# Mutating a minibinder against a polyketide cyclase/dehydrase

The target is a polyketide cyclase/dehydrase: MSVDAVTRLRLLAAGLHTTLYVEERLELPYDKVWAVASDLAGELPHLVPLLREFRVPSGDADRKRALAVGPLGCRSAFDVRLAPGWCLMQSRLVVGGMAAVPEGDGTRFAMLGAARPAALRPVQWAYGLGGRRGRAFIRKVALRAALRP

The starting binder: SEEEEKEEKSLKFIGKILKKAVKLYKKVMKIKANLSPADKEELEEIREKLEELEEKVKEQKAENLRDFVLMFFYAAILEFIDEVMEIIDEIEKQ

A model of the two together, with the target as the first chain:
């Protein structure tokens, strides 16, 4: 039985007990939306606050170790899984994820964020409150996708 | 190790501070929904508590400059506290 990537991400968000999950229909072609979302090194610094650089090793592996670099040289390592319509990024402290599927002539796009340690669940609650930050992320993806040729 | 213990204390601090800030946010939103002339003193007490939390966060942020995710969390907390103070400012202008 095949479950599409957005449904898979929604189920994962439920299993992580996170309130930072947002799903929207975008009036943009799937190929444009996913070209933005999947270009981690080129696009994540434009999408994630404080992220100055996201270094992804070249190569053909579907699992890679990436490095997030922020202001003043702060850094965190992420294990990244990237496939068509699916991206999961994990560090010791957080899980980030994106999923997309074609929906008619548009795209259904979803994102999640979750804190791994229980002590960080209040950040998860505050950051996910009302869905504002997740929708802001998705709006940035859509804006950048609309600008692609 | 000493680094692991420092990190664990930082994580617990983040969680504790944010729980306090969320409780204060909920108090502010209740006042906003049912505004009374008598609420001015309570709003100032909440503002003082938010300022105390903000100073504690700034102090801890300065001590944790190496990890991107921790830096992101500290910045997110400060942003949330500022948003609550802006709501207080908006209420007091009415």

All structures here are computed models, and the effects on binding are estimates that no experiment has tested.

## 1. A76V and E79D

I'd call A76V with E79D a predicted winner for binding the target. In the binder's third helix, Val76 keeps alanine's contact with target Tyr127 and also reaches Val123, while the shorter Asp79 gives up a salt bridge to target Arg133. The added hydrophobic contact may outweigh that loss, though the mutations aren't separated here. Both carry forward.

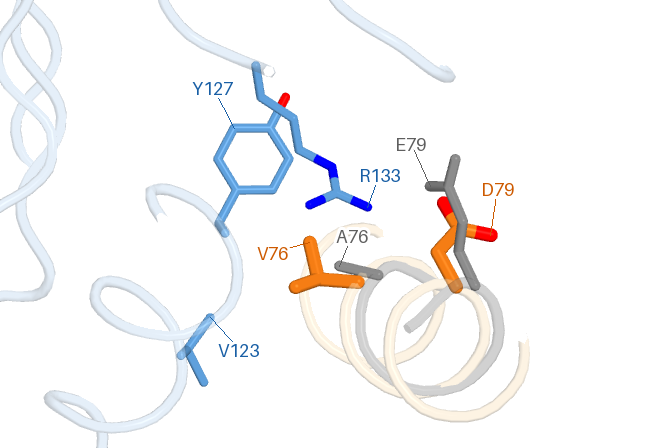
A76V and E79D, with old side chains gray, new ones orange, and target Val123, Tyr127 and Arg133 blue. These views use one predicted model apiece and draw its polar contacts as dashes; the text counts only contacts that most of the models share.

## 2. L18K and F68Y

Predicted binding after L18K and F68Y is far worse than for the best design so far. Leu18, in the binder's first helix, lies against target Pro122, Val123 and Ala126; lysine keeps only Val123 and reaches Leu129. In the third helix, binder Tyr68 retains phenylalanine's contacts and adds a hydrogen bond to the backbone of target Pro49. I suspect the cost comes from putting a charge on a hydrophobic patch.

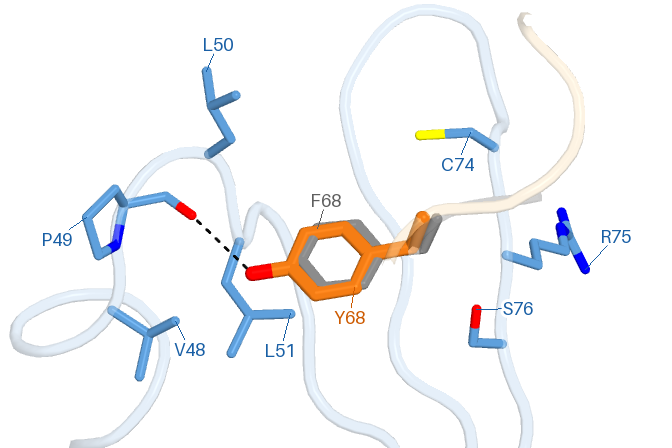
F68Y among target Pro49, Leu50, Leu51, Cys74, Arg75 and Ser76.

## 3. F68Y and F73S

F68Y with F73S has essentially no effect on modeled binding, and neither is kept. Binder Tyr68 again bonds to target Pro49, while Ser73 in the third helix loses target Leu93 and Leu120 but retains Val123. Tyrosine is tolerated here, which strengthens the case against lysine in the previous variant.

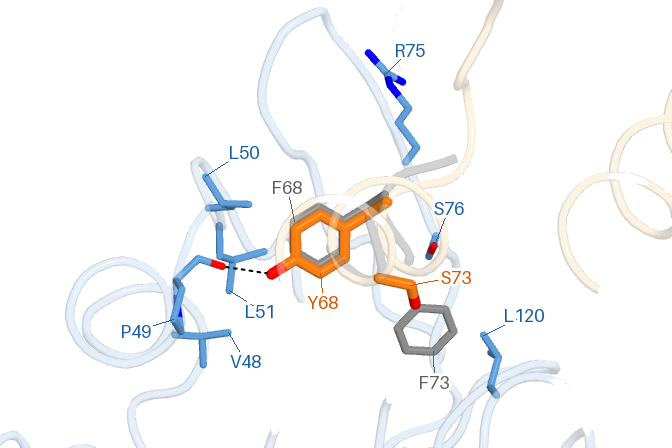
F68Y and F73S with target Pro49, Leu50, Leu51, Arg75, Ser76 and Leu120.

## 4. E7I and V76A

With E7I and V76A in place, the binder is expected to bind about the same. Ile7, in its first helix, trades a salt bridge with target Arg92 for a glancing contact with Leu93, and binder Ala76 loses target Val123. Neither contact seems essential, so I hesitate to credit valine alone for the first variant's gain. The binder keeps Glu7 and Val76.

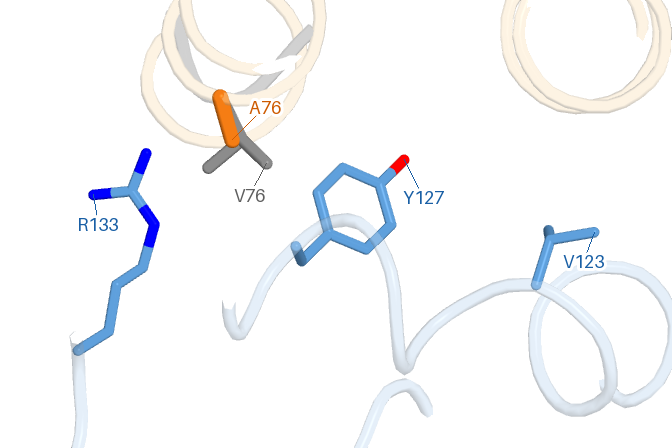
V76A beside target Val123, Tyr127 and Arg133.

## 5. S10A and D39G

I'd call S10A with D39G neutral for predicted binding. These positions, in the binder's first and second helices, make no persistent contact with the target before or after mutation. Neither change is kept.

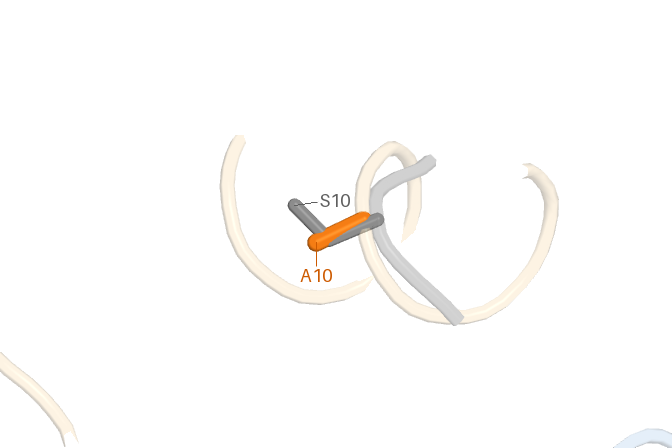
S10A, with no target residue near enough to draw.

## 6. F73A

Computed binding after F73A is on par with the best design so far. Removing the ring loses target Leu93 and Leu120 and leaves Val123, just as serine did. Although it sits in the interface, binder Phe73 apparently contributes little overall. The mutation isn't adopted from this variant.

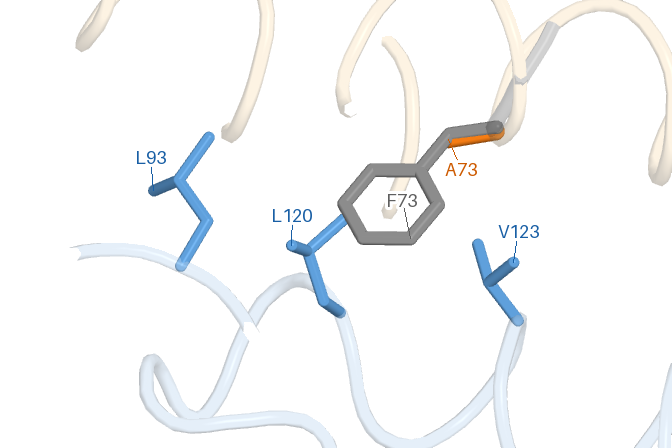
F73A facing target Leu93, Leu120 and Val123.

## 7. I14Y and D67K

I14Y with D67K is unfavorable for predicted binding. Ile14, in the binder's first helix, rests against target Leu120, whereas tyrosine finds no stable partner. In the loop before the third helix, binder Asp67 hydrogen-bonds to target Ser76, but lysine only brushes that strand. Either loss could matter, and a positive charge near target Arg75 may add repulsion.

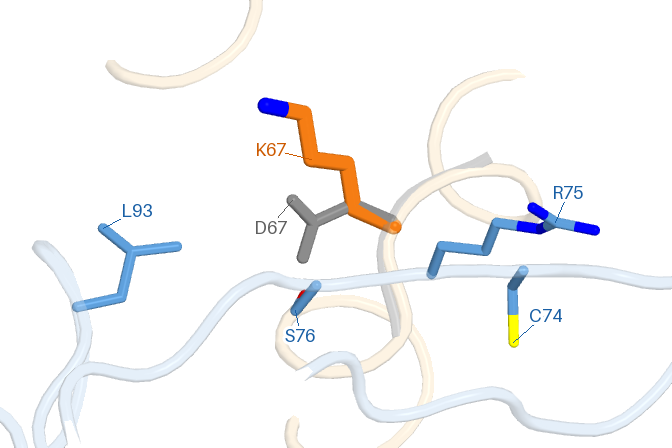
D67K near target Cys74, Arg75, Ser76 and Leu93.

## 8. D67I and F68M

With D67I and F68M, the binder is predicted to bind far worse. Isoleucine's side chain cannot hydrogen-bond to target Ser76. Binder Met68 keeps the backbone bonds but loses target Ala68, and binder Leu70 and Phe72 lose target Leu93 and Pro49, respectively. A flexible methionine probably fills this site less well than a ring, although the blame can't be divided.

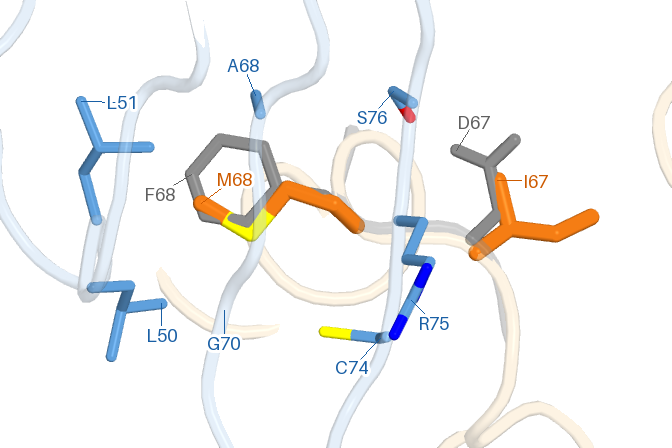
F68M and D67I with target Leu50, Leu51, Ala68, Gly70, Cys74, Arg75 and Ser76.

## 9. K19F and V69N

I'd call K19F with V69N a loser for modeled binding. In the binder's first helix, Phe19 loses lysine's contact with target Pro122. In the third, Asn69 hydrogen-bonds to target Ser76 and Ser91 but abandons Phe78 and Val94, while binder Asp67 and Phe68 lose their own bonds to target Ser76. The new polar contacts seem a poor trade for valine's hydrophobic fit.

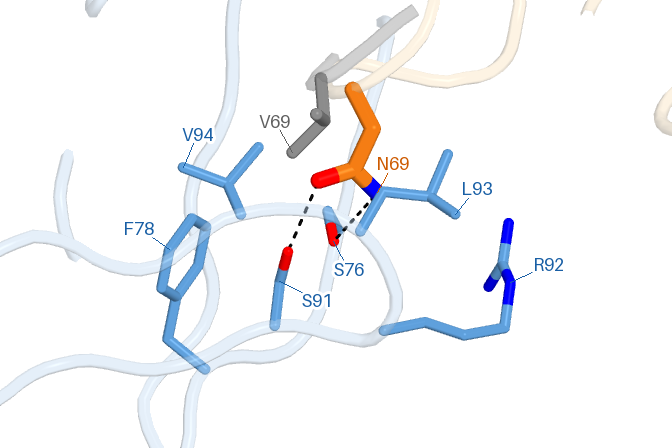
V69N among target Ser76, Phe78, Ser91, Leu93 and Val94.

## 10. L18M

Predicted binding after L18M is better than for the best design so far, and the mutation carries forward. Methionine touches the same target Pro122, Val123 and Ala126 as leucine. Elsewhere, binder Leu11 gains target Pro117 and binder Lys26 gains target Trp125. The local contacts don't explain the gain, but a longer, flexible side chain may let the first helix settle better.

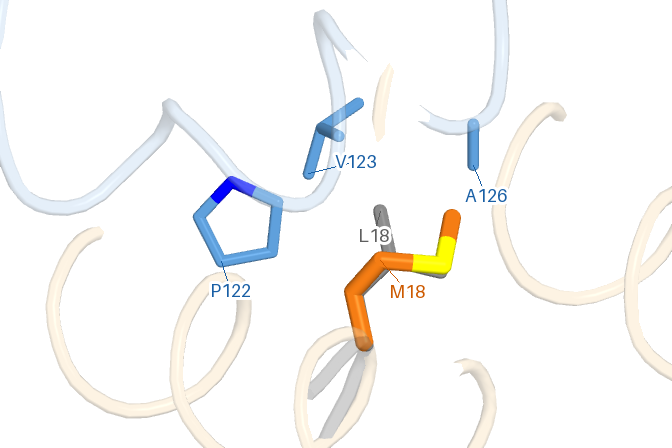
L18M against target Pro122, Val123 and Ala126.

## 11. F73L and V76T

F73L with V76T has no appreciable effect on computed binding, and neither is kept. Binder Leu73 retains target Leu120 but loses Val94 and Val123, while binder Thr76 holds only target Tyr127. Both positions appear forgiving.

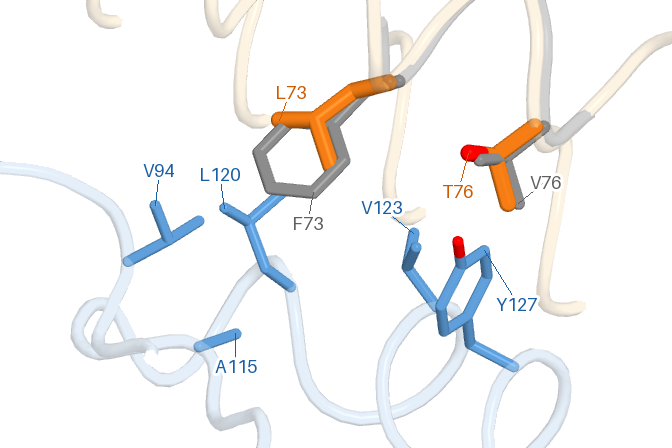
F73L and V76T with target Val94, Ala115, Leu120, Val123 and Tyr127.

## 12. M18V and L70M

With M18V and L70M in place, the binder is expected to bind worse. Its Val18 no longer reaches target Ala126, while Met70 in the third helix preserves leucine's contact with target Leu93. The short, beta-branched valine is the likelier culprit, though it isn't tested alone.

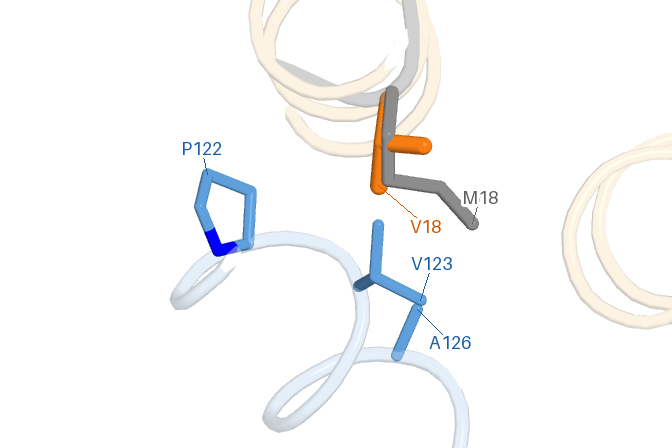
M18V beside target Pro122, Val123 and Ala126.

## 13. D79E

I'd call D79E neutral in the binding prediction. The longer glutamate restores the salt bridge to target Arg133, while binder Leu11 loses target Pro117. The bridge brings no net benefit, perhaps because water competes for the charges, and the binder keeps Asp79.

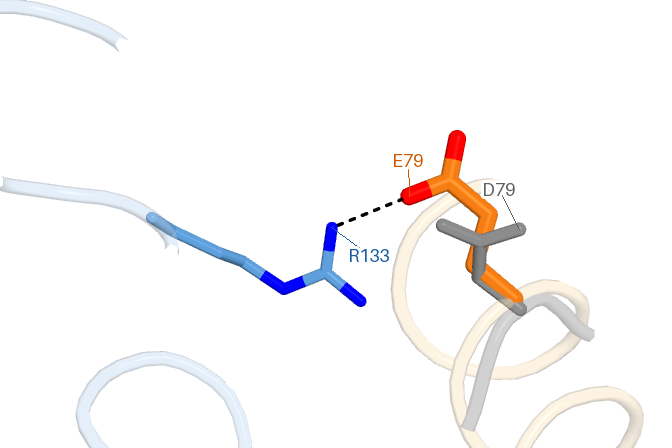
D79E next to target Arg133.

## 14. D67E

Modeled binding after D67E roughly matches the best design so far. Glutamate preserves the hydrogen bond to target Ser76 and leans against that residue, although binder Leu11 and Leu70 lose target Pro117 and Leu93, respectively. Set beside the lysine and isoleucine variants, this suggests the acidic group matters more than its reach. Aspartate stays.

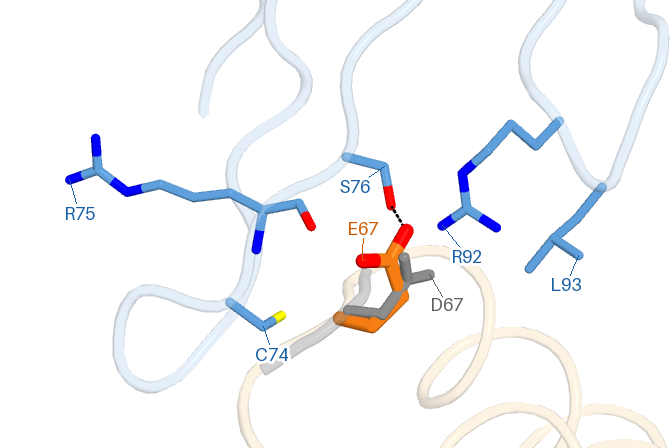
D67E near target Cys74, Arg75, Ser76, Arg92 and Leu93.

## 15. M18F and E83D

M18F with E83D is unfavorable for computed binding. Binder Phe18 keeps methionine's partners, but along the same helix Lys19 loses target Pro122, and binder Val22 and Tyr25 lose target Trp125. In the third helix, shortening binder Glu83 breaks its salt bridges to target Arg132 and Arg133. A bulky ring displacing the first helix, the lost charge pairing, or both could be responsible.

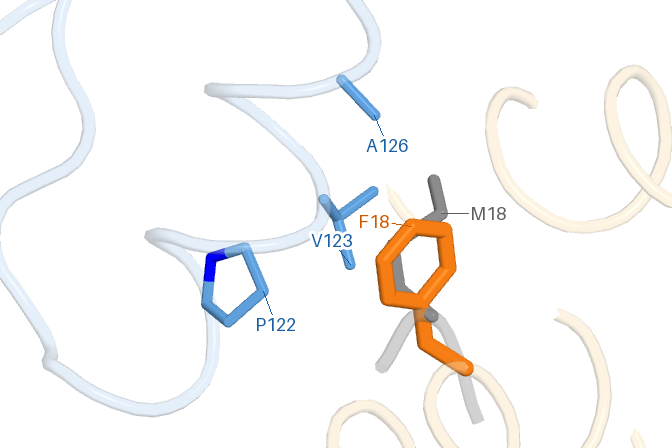
M18F against target Pro122, Val123 and Ala126.

## 16. V22I and F73A

With V22I and F73A, the binder is predicted to bind better, and both carry forward. Ile22, in its first helix, keeps target Trp125 and extends to Pro122, while binder Ala73 only grazes target Leu120 and Val123. F73A alone was neutral in an earlier background, so I lean toward isoleucine's extra hydrophobic reach as the cause, though the two may cooperate.

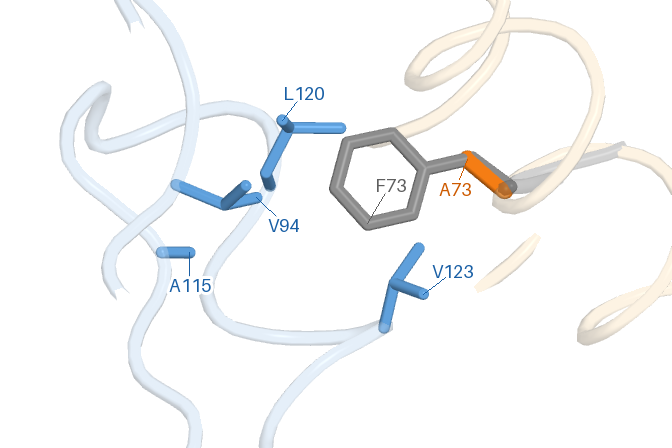
F73A with target Val94, Ala115, Leu120 and Val123.

## 17. F68Y and F72D

I'd call F68Y with F72D a heavy loser for predicted binding. Phe72, in the binder's third helix, normally meets target Pro49 and Tyr127. Now the binder moves to a different surface, with its Tyr68 against target Arg81 and its Asp72 at target Leu88 and Gln90. Since tyrosine was tolerated before, I infer that replacing a hydrophobic ring with a carboxylate undoes the original pose.

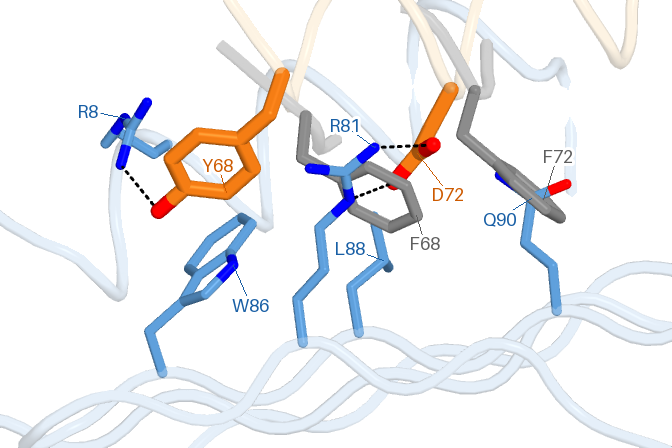
F68Y and F72D, with the old binder laid onto the new pose, near target Arg8, Arg81, Trp86, Leu88 and Gln90.

## 18. E7D and F72L

Predicted binding after E7D and F72L is worse than for the best design so far. Binder Asp7 maintains the salt bridge to target Arg92, but binder Leu72 loses target Tyr127 and only skims Pro49 and Leu50. Binder Met18 also loses target Ala126. Hydrophobicity alone seems insufficient at binder position 72, where the ring's size and shape probably matter.

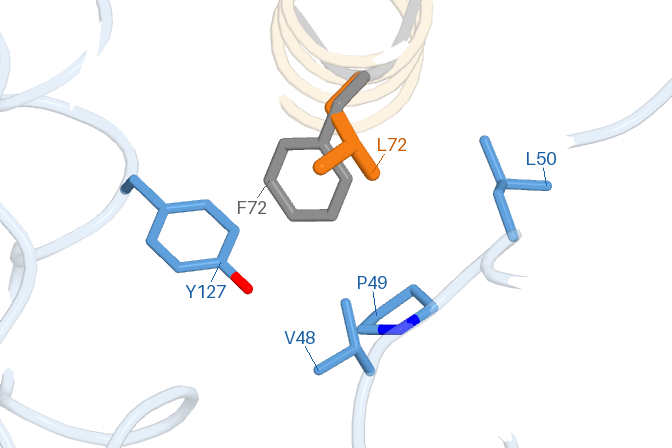
F72L beside target Val48, Pro49, Leu50 and Tyr127.

## What this target wants from a binder

The best design overall is variant 16, which carries L18M, V22I, F73A, A76V and E79D. It is predicted to bind far better than the start, with a confidently modeled interface.

Its sequence: SEEEEKEEKSLKFIGKIMKKAIKLYKKVMKIKANLSPADKEELEEIREKLEELEEKVKEQKAENLRDFVLMFAYAVILDFIDEVMEIIDEIEKQ

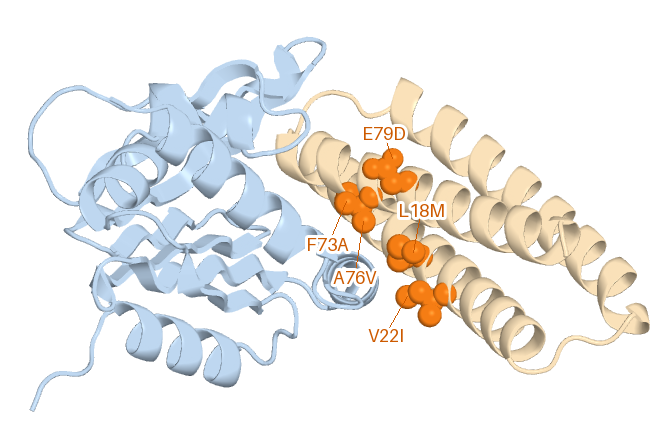
The final complex, with the target pale blue, the binder pale orange, and side chains that differ from the start as orange spheres.

The predictions favor an anchor where the binder's loop enters its third helix, with backbone hydrogen bonds to target Arg75 and Ser76. On the binder, that means an acid at 67, an aromatic ring at 68, a hydrophobic valine at 69, and phenylalanine at 72 to reach target Pro49 and Tyr127.

They also favor nonpolar side chains against the target helix from Pro122 to Ala126, best supplied here by binder Met18 and Ile22. I would keep binder Ile14 against target Leu120, and binder Glu83 within reach of target Arg132 and Arg133, though these preferences, like several others, rest on paired mutations. Binder positions 7, 73, 76 and 79 are more permissive, and 73 needs no large side chain.

The models argue against charge at binder positions 18 and 72, shorter side chains at either, a polar residue at 69, and loss of the acid at 67. An added hydrogen bond or salt bridge is not enough to improve predicted binding; the gains accompany modest changes in hydrophobic fit that leave the anchor intact.